# Nanobody substitutions against an ArsR/SmtB transcription factor

The target is an ArsR/SmtB family transcription factor from Aquimonas.

Target sequence: MQSDLALRRLAALAQPTRLALFRRLLRRGSEGVSASWLMAEFGIGGTALSFHLKALLRAGLIDGVSSPDGPRYRAQPRALGELLEAIAAECCIEAERGCDLDRRSNPPTTATLAVPLRTQEPLHAPA

Starting nanobody, numbered sequentially: QVQLVESGGGLVQAGGSLRLSCAASGSISSDYIMGWYRQAPGKQRELVATIDDDGVTLYADSVKGRFTISRDNAKNTVYLQMNSLKPEDTAVYYCRHLDLGDDGLKAYWGQGTQVTVSS

In silico complex, binder last:
Amino acid sequence: MQSDLALRRLAALAQPTRLALFRRLLRRGSEGVSASWLMAEFGIGGTALSFHLKALLRAGLIDGVSSPDGPRYRAQPRALGELLEAIAAECCIEAERGCDLDRRSNPPTTATLAVPLRTQEPLHAPA
Amino acid sequence: QVQLVESGGGLVQAGGSLRLSCAASGSISSDYIMGWYRQAPGKQRELVATIDDDGVTLYADSVKGRFTISRDNAKNTVYLQMNSLKPEDTAVYYCRHLDLGDDGLKAYWGQGTQVTVSS
Repeated sequence: MQSDLALRRLAALAQPTRLALFRRLLRRGSEGVSASWLMAEFGIGGTALSFHLKALLRAGLIDGVSSPDGPRYRAQPRALGELLEAIAAECCIEAERGCDLDRRSNPPTTATLAVPLRTQEPLHAPA
Repeated sequence: QVQLVESGGGLVQAGGSLRLSCAASGSISSDYIMGWYRQAPGKQRELVATIDDDGVTLYADSVKGRFTISRDNAKNTVYLQMNSLKPEDTAVYYCRHLDLGDDGLKAYWGQGTQVTVSS
């Protein structure tokens, strides 16, 4: 992943409402949810929601999918995995002895970084 | 309502180039994301590239560096320049317009154009 996309993804998540939206969409899974569901759940109007969703969409962190009732939004968990890998790789690029962050600061490891989804903690597996 | 007309598909040899066009007409919001998706037989439709009203682009990893999305604001038309084509790029390519207006998200799709890359 190039630095421009990594920065765009970080910037998209660096806002309380967008982070909350993204985490909720991760928990809702591949079926996604409607715009009206998100407006009701977060207590925000359509204009505010569209503003936040556009930032997430242009970063590739979410996408819209077709449904009989109109488009639904869903998270792209692979995009989060790619971002985390890109950050970790840049940390260790110049380390000749390997990255101490990977070895010394691996407390409960990827489980610490992969915040489990609310129910099955399933997103730690495939990237 | 938004109508989308795709053109530019066809048969091309591996390593060749094609340019797809998607002309949008109707009630077009000033706040939108347009782009291209593709679907190969037996596979799910996948994102290829998008461009928004500010010109911000997004590419799938599989096409980055080979495909370029652009737009002509005066014609409400989005283009996909596809270079260094591979047989794996063979698919029906669909244009999508996401209207981000105040009435909530509305998605419009074109009918698709076939791209076939022979080895």

All structures and binding effects here are computed, and confirming them would take experiments.

## CDR2 and the base of CDR3

What do T57N in CDR2 and L98V in CDR3 do to the starting nanobody?

Result: The variant is predicted to bind worse. Originally, Thr57 makes a backbone hydrogen bond with target Arg8, and Leu98 rests against target Leu57. The shorter valine may lose that reach, but the variant cannot be placed reliably, and neither substitution can be singled out.

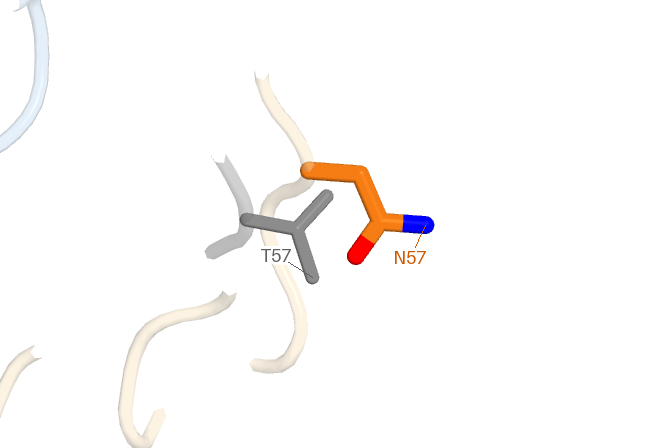
T57N, with no target residue near enough to draw; close-ups show old side chains in gray, new ones in orange and target residues in blue. Only one of the repeated predictions is pictured each time, with dashes for its possible hydrogen bonds; the text counts only contacts that most of the models share.

How does CDR2 respond to D52F and D54Q?

Result: This pair is expected to reduce affinity sharply. Both aspartates form salt bridges with target Arg58, and Asp52 also touches target Lys54. Neutral replacements cannot pair with those positive charges, which may be why no convincing binding mode emerges.

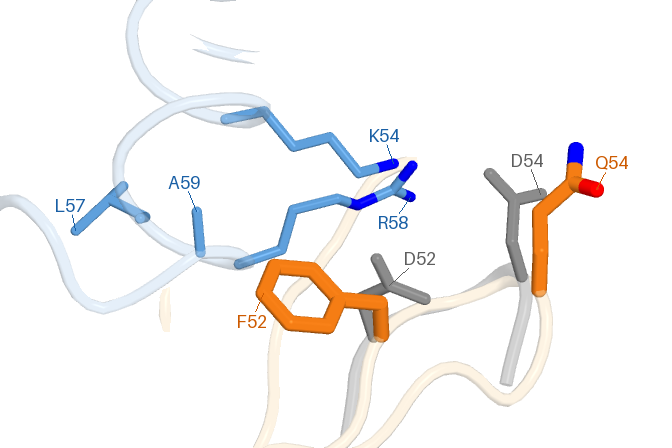
D52F and D54Q laid onto the earlier pose, beside target Lys54, Leu57, Arg58 and Ala59.

What about D52L alone?

Result: Predicted binding is far worse, with no dependable placement on the target. Leucine resembles aspartate in shape but lacks its charge, suggesting that the salt bridge to target Arg58 matters.

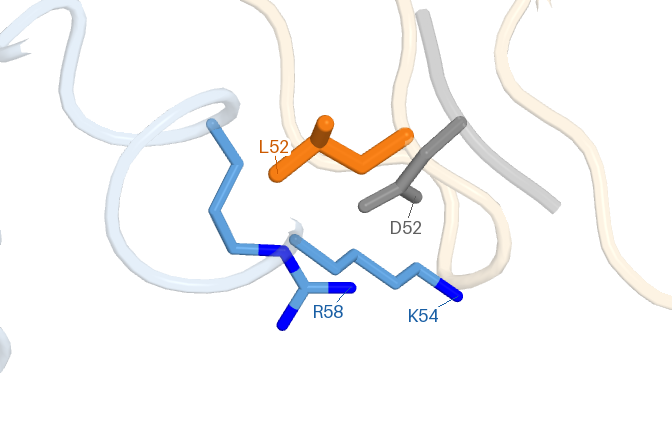
D52L overlaid on the earlier pose, with target Lys54 and Arg58.

What happens with R96L, at the base of CDR3?

Result: A large loss of affinity is expected. Arg96 forms a salt bridge with target Asp63 and a hydrogen bond to the backbone of target Gly64. Leucine can supply neither, a likely reason the complex becomes uncertain. The starting sequence remains the working design.

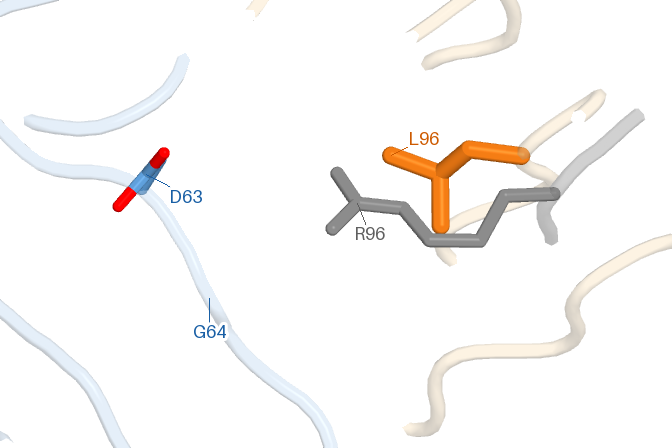
R96L beside target Asp63 and Gly64.

How do two glutamates fare, D54E in CDR2 and A107E in CDR3?

Result: They are expected to enhance affinity, and the variant becomes the working design. The longer Glu54 pairs with target Arg8 instead of Arg58. Where Ala107 leaned on target Pro71, Glu107 hydrogen-bonds to the side chain and backbone of target Ser66.

The nanobody also shifts: its Asp102 gains a salt bridge to target Lys54, while framework residues Tyr37 and Trp109 lose their hydrogen bonds to the target. Either substitution, or both, could be responsible.

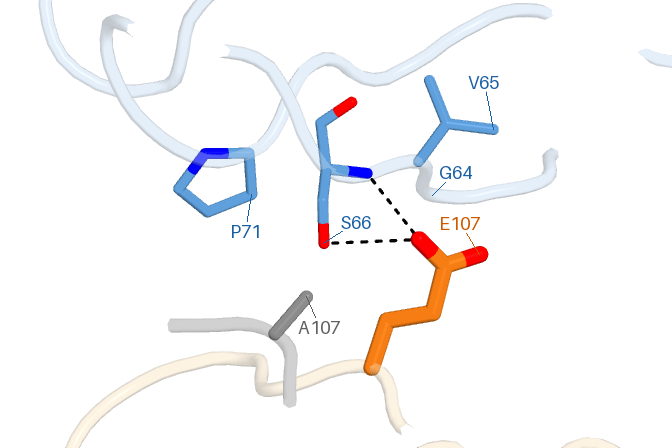
A107E near target Gly64, Val65, Ser66 and Pro71.

## The middle of CDR3

Does G104D make a difference?

Result: The variant is predicted to bind better and is carried forward. Neither glycine nor aspartate holds a steady target contact here, so the effect looks indirect, perhaps through a less flexible loop. Nearby, binder Asp103 gains contacts with target Thr47 and Ser50, and Asp102 trades its salt bridge to target Lys54 for a backbone hydrogen bond. Binder Asp31 and Leu105 lose interactions with target Lys54 and Leu57, respectively.

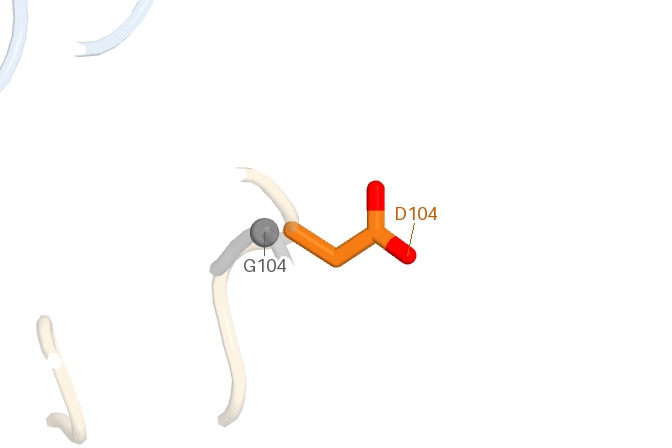
G104D, with no target residue close enough to show.

What does D103F do next door?

Result: It is expected to reduce affinity and is set aside. Asp103 hydrogen-bonds to target Thr47 and sits against Ser50, whereas phenylalanine only grazes target Gly46 and Ser50. Binder Asp102 also loses its backbone bond to target Lys54. In this setting, the ring apparently packs too loosely to repay those losses.

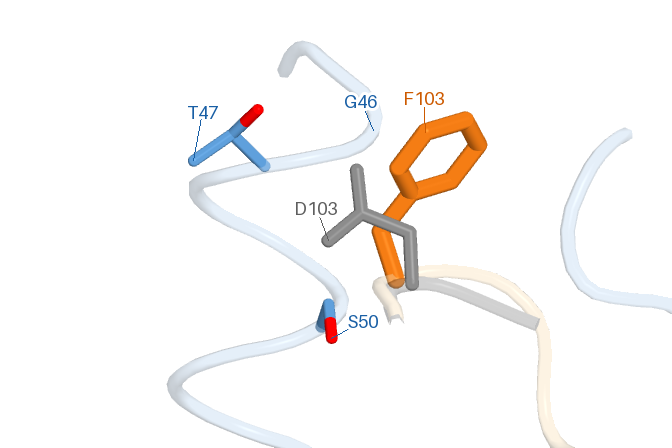
D103F beside target Gly46, Thr47 and Ser50.

What if two leucines turn polar, through L100E and L105T?

Result: The variant is predicted to bind far worse. Leu100 lies against target Lys54 and Arg58, whose long hydrocarbon stems offer nonpolar surface, and Leu105 covers target Gly64, Pro71 and Tyr73. Polar replacements plausibly weaken this packing, though no trustworthy structure shows how.

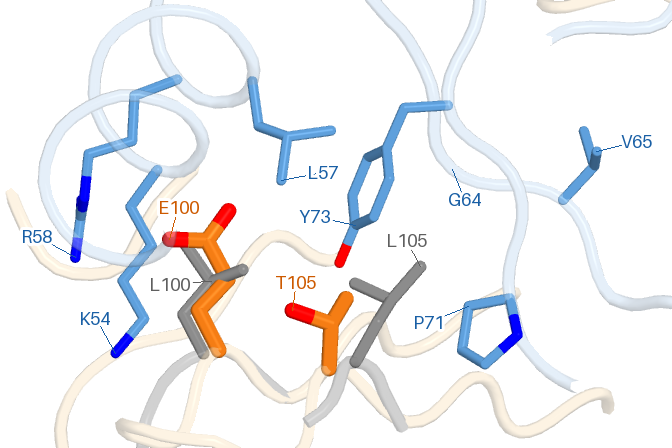
L100E and L105T on the earlier pose, with target Lys54, Leu57, Arg58, Gly64, Val65, Pro71 and Tyr73.

Does moving a side-chain branch with L105I matter?

Result: Predicted affinity is essentially unchanged, so leucine stays. Isoleucine leaves the target's Gly64, Pro71 and Tyr73 for its Lys54 and Leu57. Other changes may cancel out: for example, binder Tyr37 regains a hydrogen bond to target Asp63, while Arg96 loses its bond to target Gly64.

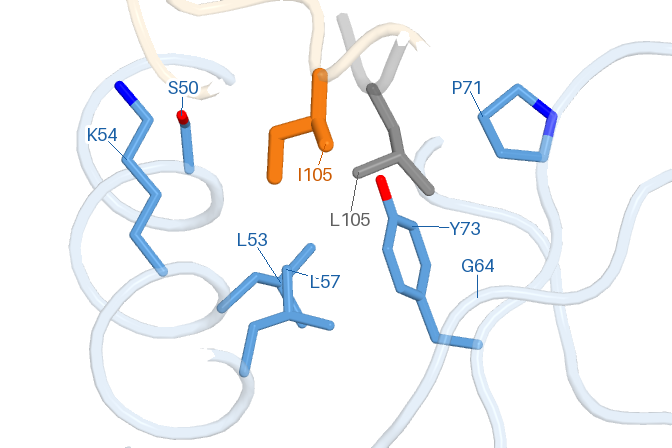
L105I among target Ser50, Leu53, Lys54, Leu57, Gly64, Pro71 and Tyr73.

And an aromatic ring there, with L105F?

Result: This substitution is expected to enhance affinity, and it joins the working design. Phenylalanine keeps leucine's partners and adds target Val65, suggesting that a broad, flat ring covers these strands better. Binder Asp104 now touches target Pro71 and hydrogen-bonds to Tyr73, although the links from binder Asp61 to target Arg78 and from binder Asp103 to target Thr47 disappear.

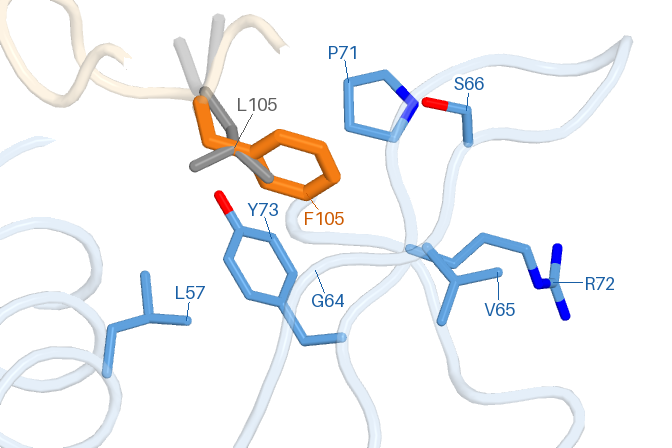
L105F with target Leu57, Gly64, Val65, Pro71 and Tyr73.

## CDR2 and CDR3 along the target's helices

How do T57H, L58E and L98I work together?

Result: Much weaker binding is predicted, and the complex is poorly defined. In the working design, Thr57 hydrogen-bonds to target Gln2, Leu58 meets target Leu5, and Leu98 just brushes target Leu57. A charge against nonpolar Leu5 could be costly, but any of the three substitutions may contribute.

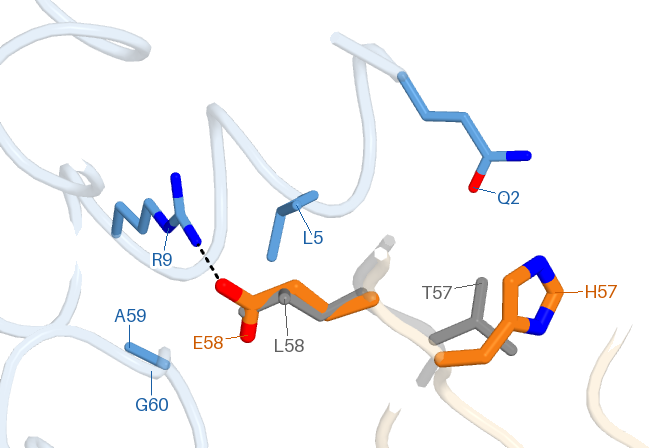
L58E and T57H near target Gln2, Leu5, Arg9, Ala59 and Gly60.

What if L58E comes with E107S instead?

Result: This variant is also predicted to bind far worse, again without a reliable structure. Serine may be too short to keep Glu107's hydrogen bond to target Ser66. The shared L58E casts suspicion on a charge beside target Leu5, though it is not tested alone.

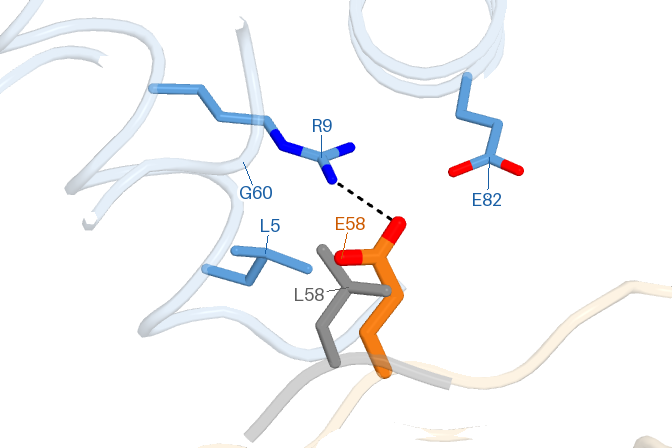
L58E near target Leu5, Arg9, Gly60 and Glu82.

What comes of combining V56R, L58I and D103F?

Result: The trio is expected to enhance affinity, and all three enter the working design. Ile58 preserves the nonpolar contact with target Leu5. Arg56, like valine before it, lies against target Arg8, despite their like charges. Phe103 keeps a backbone hydrogen bond to target Ser50 and spreads across target Ala35, Met39, Gly46 and Ser50.

D103F alone was unfavorable earlier. The intervening L105F may have repositioned the loop, or the CDR2 substitutions may supply the gain.

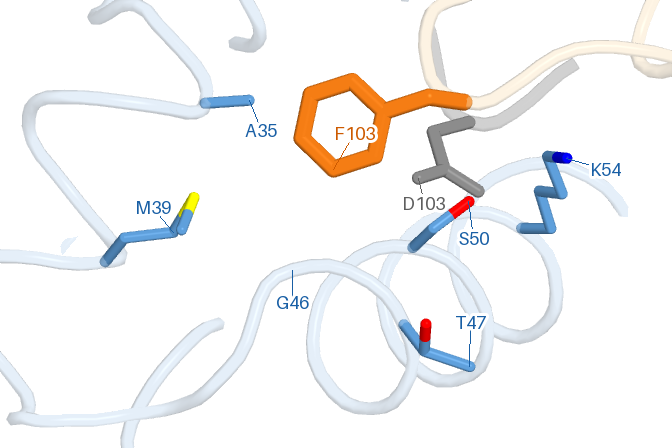
D103F among target Ala35, Met39, Gly46, Thr47, Ser50 and Lys54.

What follows from D52W and R56M in CDR2?

Result: Affinity is expected to fall steeply. Met56 removes the like-charge pairing and contacts target Asp4, Leu5 and Arg8, while Trp52 touches target Arg58 and hydrogen-bonds to its backbone. However, binder positions 52 and 53 both lose their salt bridges to Arg58, and binder Ile33 loses its packing. Lost charge pairing is a plausible cause, consistent with D52L.

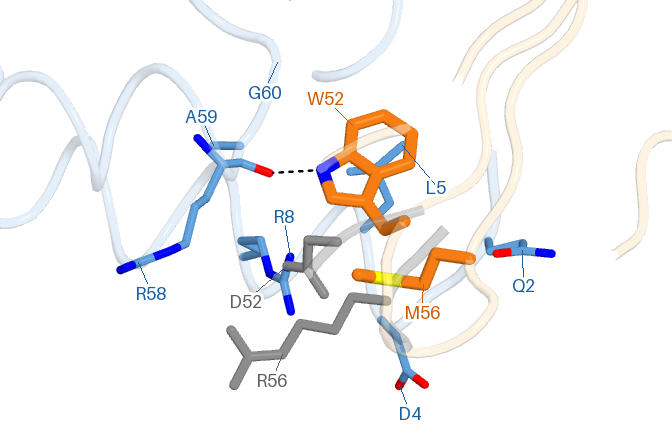
D52W and R56M with target Asp4, Leu5, Arg8 and Arg58.

## CDR3 and the target's strands

What does adding a hydroxyl through F105Y do?

Result: The variant is predicted to bind far worse. Tyrosine gains hydrogen bonds to the backbone of target Val65 and Arg72, but gives up phenylalanine's packing against Val65 and its backbone bond to target Tyr73. These contacts do not readily explain so large a drop; stripping water from the hydroxyl may cost more than its bonds return.

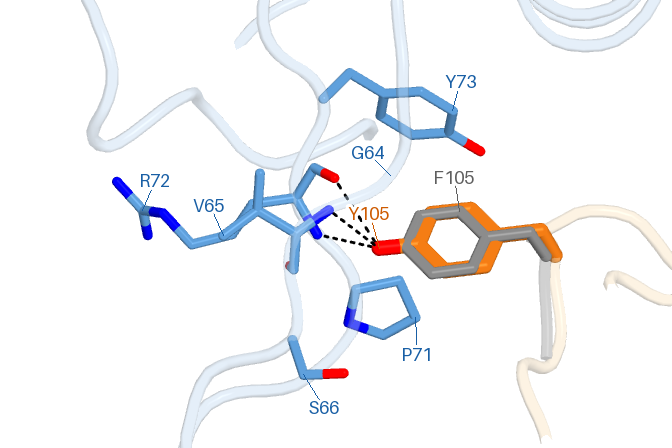
F105Y beside target Gly64, Val65, Ser66, Pro71, Arg72 and Tyr73.

How does L98I fare by itself?

Result: It is expected to reduce affinity, so Leu98 stays. A faint contact with target Leu57 gives way to an equally faint one with Asp63. Binder Phe105 and Glu107 gain contacts, but Phe103 loses its packing against target Ala35, Gly46 and Ser50, suggesting that the altered branching disturbs the loop farther along.

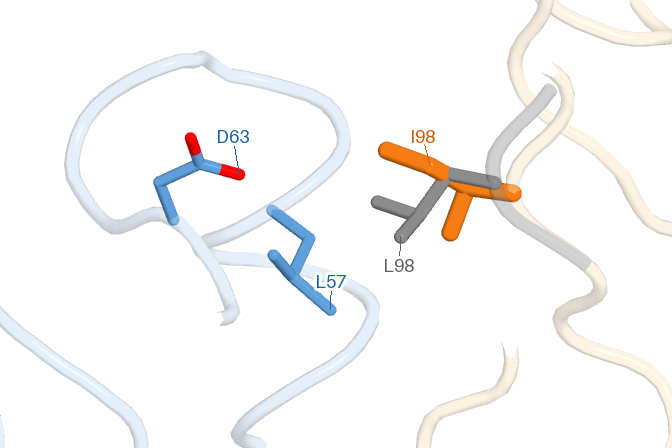
L98I with target Leu57 and Asp63.

## What this target wants from a binder

The best design carries D54E, V56R, L58I, D103F, G104D, L105F and A107E. It is predicted to bind far better than the start, with a confidently modelled interface.

Final sequence: QVQLVESGGGLVQAGGSLRLSCAASGSISSDYIMGWYRQAPGKQRELVATIDDEGRTIYADSVKGRFTISRDNAKNTVYLQMNSLKPEDTAVYYCRHLDLGDFDFKEYWGQGTQVTVSS

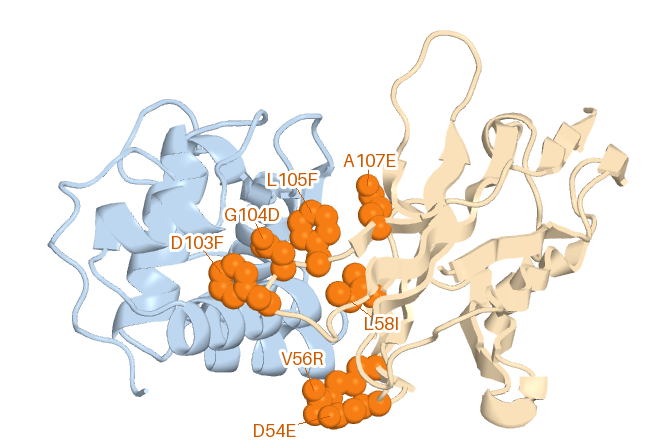
The final complex, with the target pale blue, the binder pale orange and side chains that differ from the start as orange spheres.

The predictions favor two charged anchors: Asp52, supported by Asp31 and Asp53, against target Arg58, and Arg96 against target Asp63. Around these they favor nonpolar packing, with Phe105 on the target's strands, Leu100 along its Lys54 and Arg58, and leucine or isoleucine at binder position 58 against its Leu5.

Within CDR3, aspartate is preferred to glycine at 104, and leucine to isoleucine at 98, possibly for loop shape. Glu107 offers a hydrogen bond to target Ser66 and Phe103 covers a helical patch, but both improve predicted binding only as parts of combinations.

The computed results argue against removing the charge at binder position 52 or 96 and against tyrosine at 105. More tentatively, since other substitutions came along with them, they also disfavor glutamates at 58 and 100.